A proline in a tight loop between two strands marked one side of the binding site on this target, a proteophosphoglycan from Oceanospirillaceae. Nearby helices supplied leucines, isoleucines and a phenylalanine, and the binder was a helical miniprotein of 73 residues. All structures and changes in binding described here were computed, not measured.

Target: MATRALMDLSNLQQQIGLQATAKQPPLEQWQPELSGDIDIEIHSDGGWWHQGSAFERQDLVRLFASILRREGDEYFLVTPVEKWRIQVEDRPFVVTLIEADADGIEFVTNVGDSGRIGPEHPLRLSYRQGEAEPLPEVLIRHDLWARLSRNAFYELVEHAVEIDGQWRILSDGESFALVVAE

Starting binder: MELSEEAKEILREFAEEYVKAESDEEREKLIKETLEKLKELAEKYSEYTDGGGYEELQQALGYVEAIAELRRR

In the starting model, the binder's first helix laid L11 against target P80 and Y18 against V81. Its third helix placed Y63, A66, I67, E69 and L70 along a hydrophobic surface that included target L63, F64 and I67. Binder Y18 and R71 made polar contacts with target E82, and the terminal R73 reached target H50.

Step 1 combined Y18→W and E69→T, and the predicted complex appeared less stable than the running best, here the starting design. Binder Y18 had hydrogen-bonded to target E82, and E69 had rested on target L60 and F64. Tryptophan lacks the hydroxyl and threonine is shorter, but the variant could not be placed reliably, and neither substitution could be singled out.

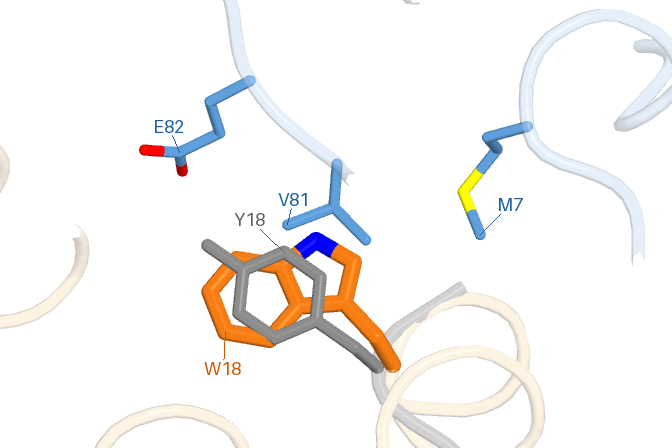
Y18→W overlaid on the earlier pose near target M7, V81 and E82, with the old side chain gray, the new one orange and target residues blue. Here and below, any dashes link polar atoms that lie close in one sampled model; the discussion ignores those that don't recur across predictions.

In step 2, A66→G sharply loosened the modelled grip. The alanine methyl had touched target L63. Glycine removes that group and makes a helix more flexible, either of which could explain why no clear binding position remained.

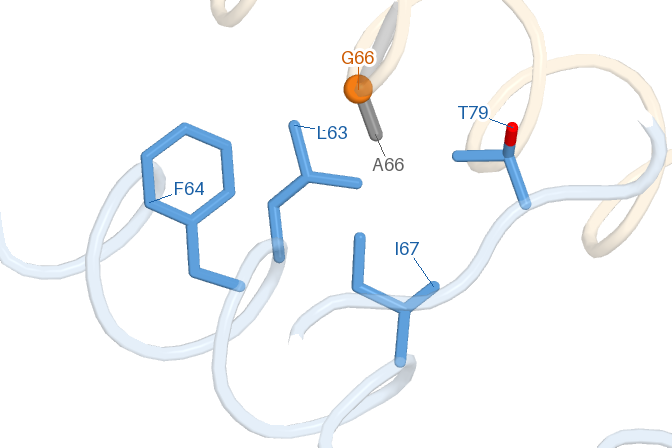
A66→G beside target L63, F64, I67 and T79.

Step 3, E16→V, was expected to weaken binding greatly. Binder E16 had no lasting contact with the target, so contacts did not explain the result. Valine's poor fit to helices might have disturbed the first helix.

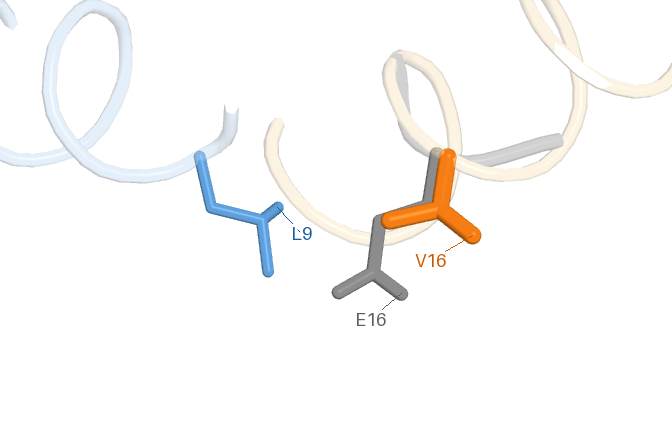
E16→V with target L9.

In step 4, E65→P, A66→G and R71→A made a far poorer predicted binder, with no dependable pose. Binder E65 had grazed target L63, and R71 had formed a salt bridge with target E82. A proline beside a glycine probably disrupted the third helix, although the glycine alone had already been very costly.

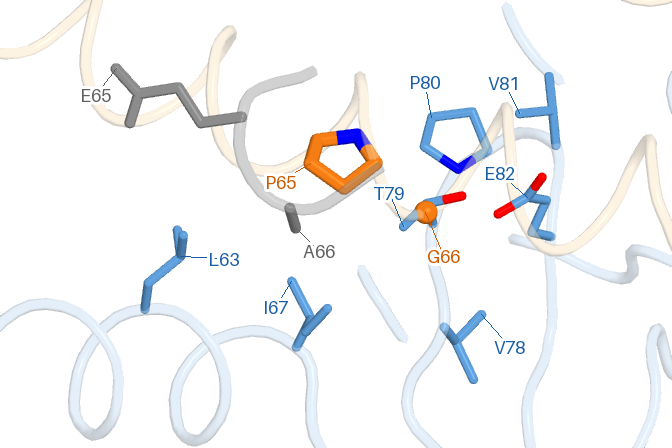
A66→G and E65→P near target L63, I67 and V78 through E82.

With K8→R, E16→K and Y63→I in place, the step 5 model roughly matched the running best. Binder positions 8 and 16 stayed clear of the target. The pose shifted, and isoleucine met target P25, W30 and P80, whereas tyrosine had met L27, I67 and P80. New hydrophobic contacts may have offset the old, but the substitutions were not kept.

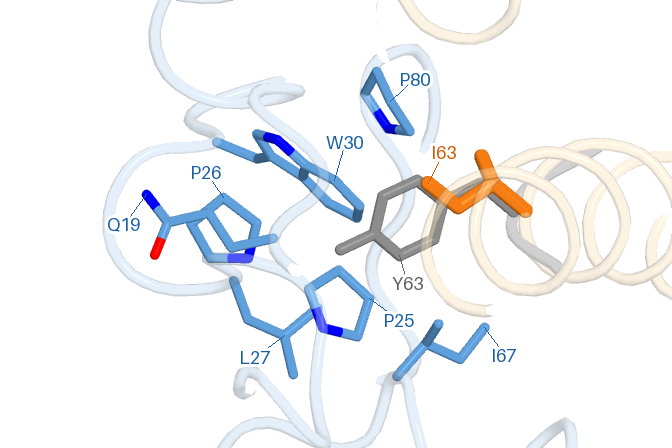
Y63→I among target P25, L27, W30, I67 and P80.

The computed effect of E65→M and A66→V in step 6 was strongly detrimental. Both binder positions had faced target L63, and the variant found no convincing pose. A branched valine may have crowded the space that alanine filled, though methionine's share was unknown.

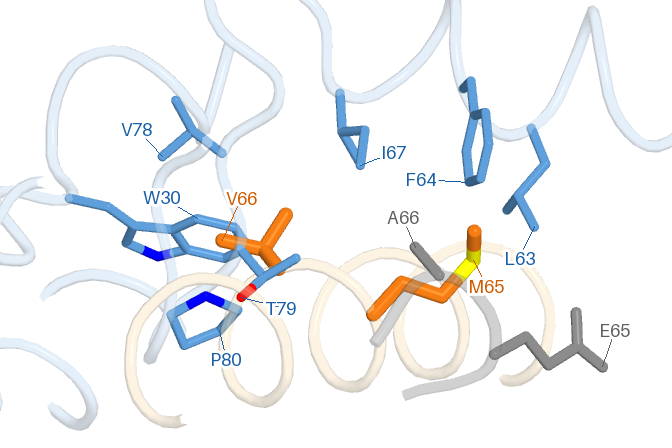
A66→V and E65→M near target L63, F64, I67 and T79.

Carrying T49→R and E65→Q, the step 7 complex appeared more stable in the model, and this variant became the running best. Binder loop position 49 made no steady contact in either form. Glutamine settled against target L63, which glutamate had only brushed, plausibly because a neutral amide is easier to bury beside leucine. As the pose moved, binder L61 reached target L9 and binder Y63 hydrogen-bonded to target W30. The two substitutions were not tested separately.

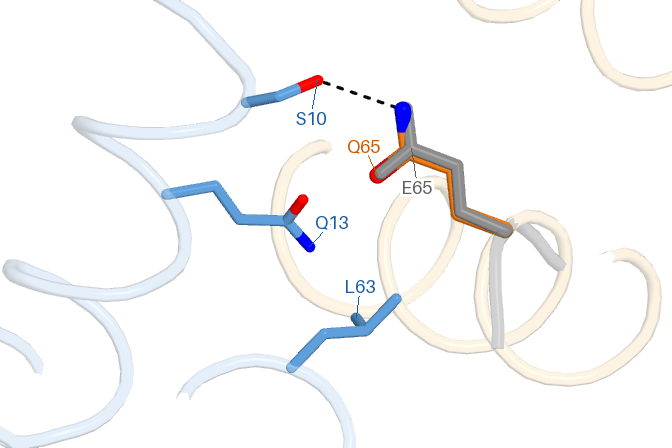
E65→Q beside target S10, Q13 and L63.

In step 8, R73→L tightened the predicted grip considerably and was carried forward. Leucine kept arginine's contacts with target I38 and H50 and added F64, suggesting that this largely hydrophobic pocket preferred an uncharged occupant. The binder shifted too, bringing its A66 against target I67 and taking its L70 away from target W84.

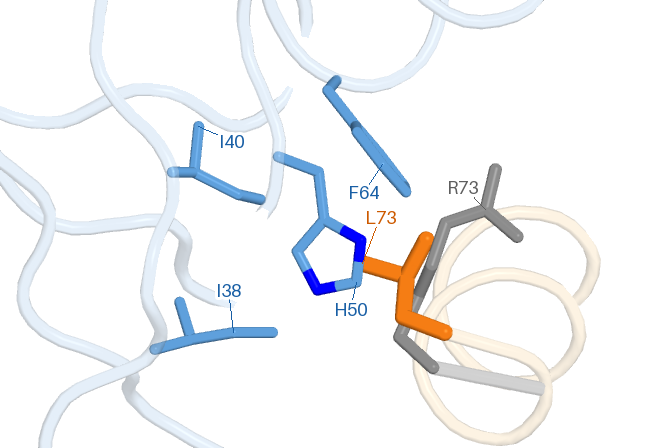
R73→L among target I38, I40, H50 and F64.

Step 9 paired L11→F with A66→E, which was predicted to weaken binding severely. Binder L11 had fitted against target W30 and P80, and A66 against target L63 and I67. No reliable pose emerged. Burying a carboxylate was a likely cost, but the larger ring at position 11 could also have interfered.

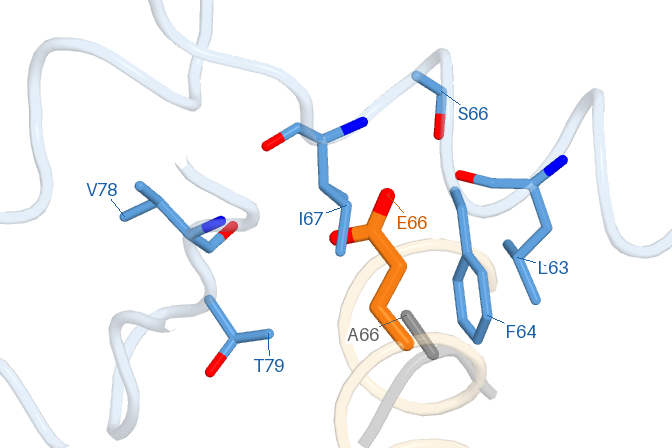
A66→E near target L63, F64, S66 and I67.

Relative to the running best, L70→R in step 10 gave a much poorer modelled binder, whose position was uncertain. Leucine had lain against target F64. The same exchange in reverse had helped at binder position 73, suggesting that both positions faced a surface ill suited to arginine.

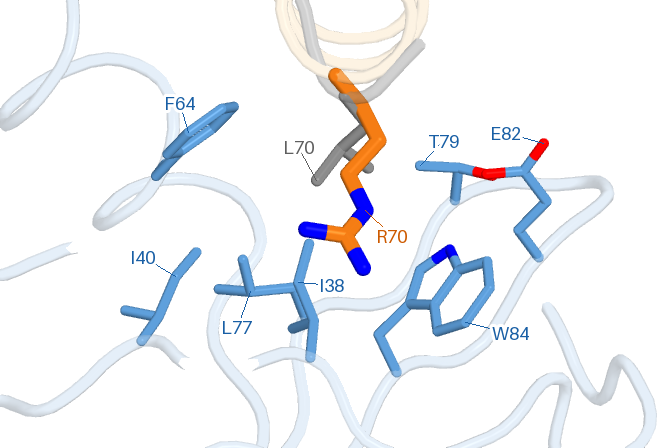
L70→R near target F64, L77, E82 and W84.

With V19→D, E69→K and L70→Y, the step 11 variant was predicted to underperform by a wide margin and had no settled pose. Binder V19 had touched target V81, E69 had acquired a salt bridge to target R57, and L70 had covered target F64. A charge beside valine, repulsion from arginine and an oversized ring were all plausible causes.

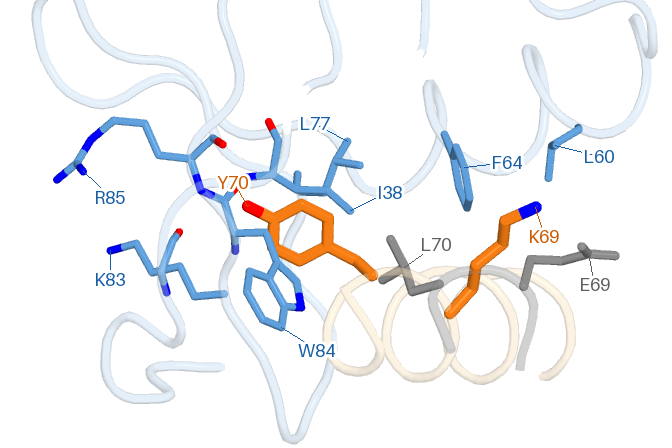
L70→Y and E69→K near target I38, L60, F64 and W84.

In step 12, the computed effect of E13→K, G52→P and Q58→M was favorable, and all three entered the running best. Binder positions 13 and 52 remained off the interface. In a shifted pose, methionine lay against target L12, whereas glutamine had held no steady contact. This hydrophobic extension may have helped, but so might a proline stiffening the binder's loop.

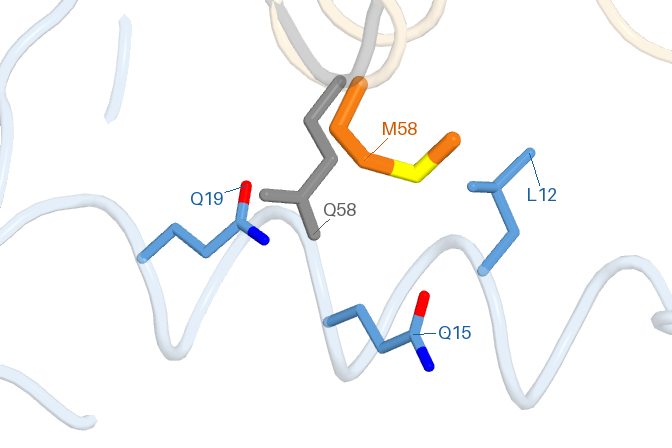
Q58→M beside target L12, Q15 and Q19.

Carrying L11→M and Y63→F, the modelled complex of step 13 appeared far less stable. Methionine lost leucine's hold on target W30 and P80. Phenylalanine kept target L27 and I67 and gained P25, but gave up W30, T79 and P80. Since isoleucine had been tolerated at position 63 while touching W30 and P80, losing those neighbors seemed a better explanation than losing the hydroxyl alone.

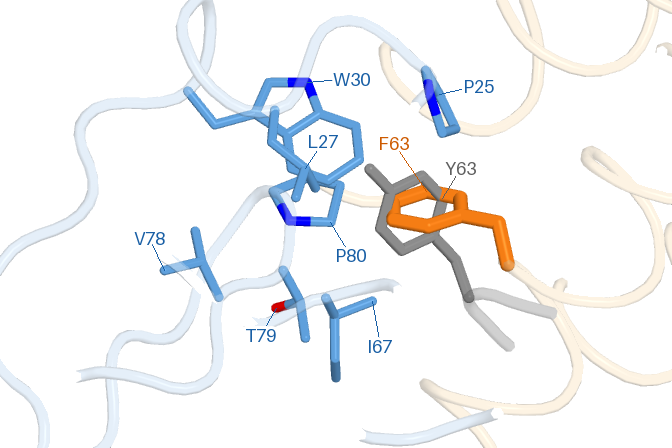
Y63→F among target P25, L27, W30, T79 and P80.

In step 14, S46→F neither tightened nor loosened the predicted grip appreciably, and was not kept. Serine in this binder loop had stood clear of the target, and the ring only skimmed target Q15, probably burying too little surface to matter.

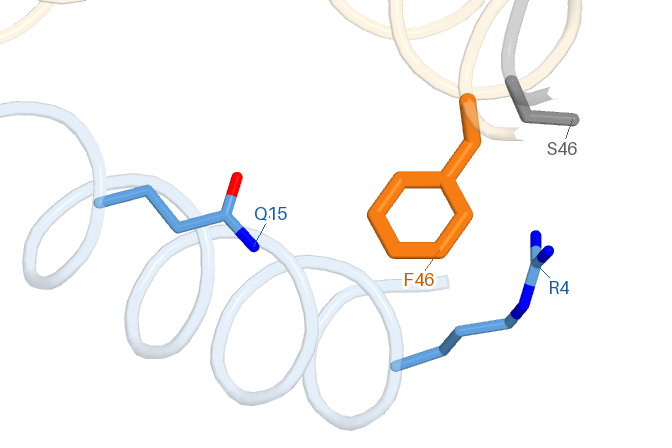
S46→F with target R4 and Q15.

Step 15, V19→I, was expected to leave binding about unchanged. Both side chains rested on target V81, so the extra carbon found no new partner, and valine stayed.

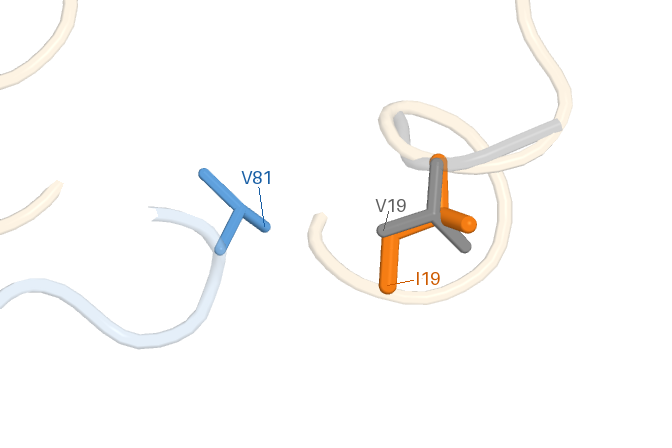
V19→I beside target V81.

In step 16, E69→A gave a roughly equivalent predicted binder and was set aside. Alanine retained target F64 but lost L60 and the salt bridge to R57, while binder L70 gained contact with target E82. The ion pair thus seemed dispensable, perhaps because solvent weakened it.

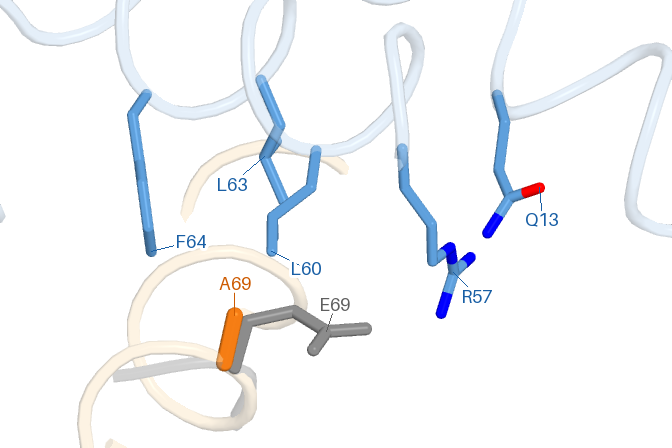
E69→A near target R57, L60, L63 and F64.

With M58→F, A66→D and L73→F, the step 17 model fell far below the running best and could not be positioned with confidence. Binder M58 had touched target L12, A66 target L63, and L73 target I40, H50 and F64. Aspartate against leucine was a likely liability, so the result said little about either phenylalanine.

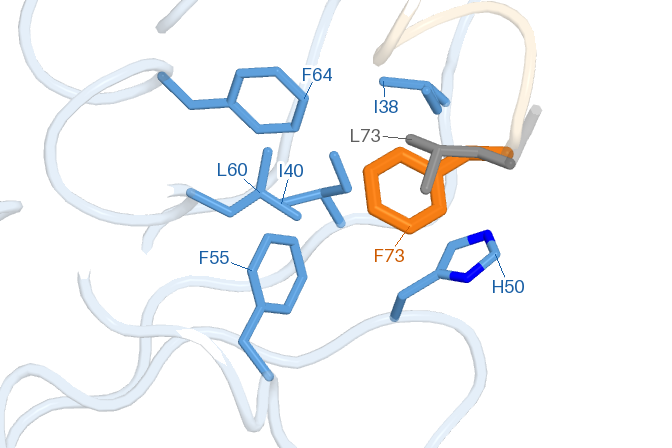
L73→F among target I38, I40, H50 and F64.

The best design overall came from step 12 and carried E13→K, T49→R, G52→P, Q58→M, E65→Q and R73→L. It was predicted to bind far better than the starting design, with a confidently modelled interface.

Final binder: MELSEEAKEILRKFAEEYVKAESDEEREKLIKETLEKLKELAEKYSEYRDGPGYEELMQALGYVQAIAELRRL

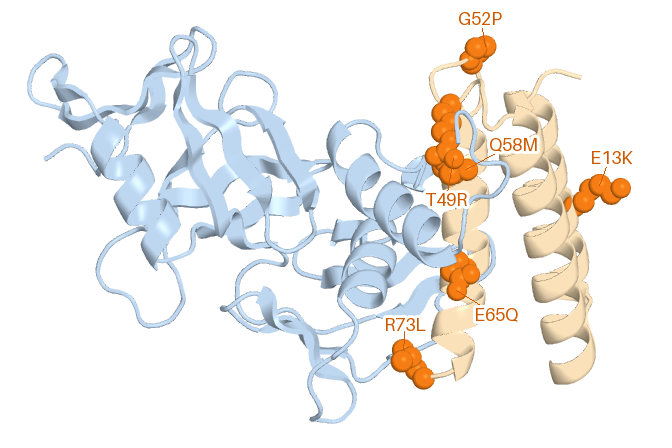
The final complex, with the target pale blue, the binder pale orange and side chains that differ from the start as orange spheres.

The predictions favored a largely hydrophobic face on the binder's third helix. Leucines at binder positions 70 and 73 suited the surface around target F64, and alanine at 66 suited target L63; every variant that replaced that alanine fared far worse, though only glycine was tried alone. Neutral Q65 beside target L63 and M58 beside target L12 each belonged to a favorable combination. On the other side, the models favored keeping target W30 and P80 covered by binder L11 and Y63, and target V81 by binder Y18, I67 and a branched hydrophobic residue at 19. Binder position 69 accepted glutamate or alanine. The features to avoid were arginine at 70 or 73, glycine at 66 and valine at 16, and probably also bulk or charge at 66 and proline within the third helix.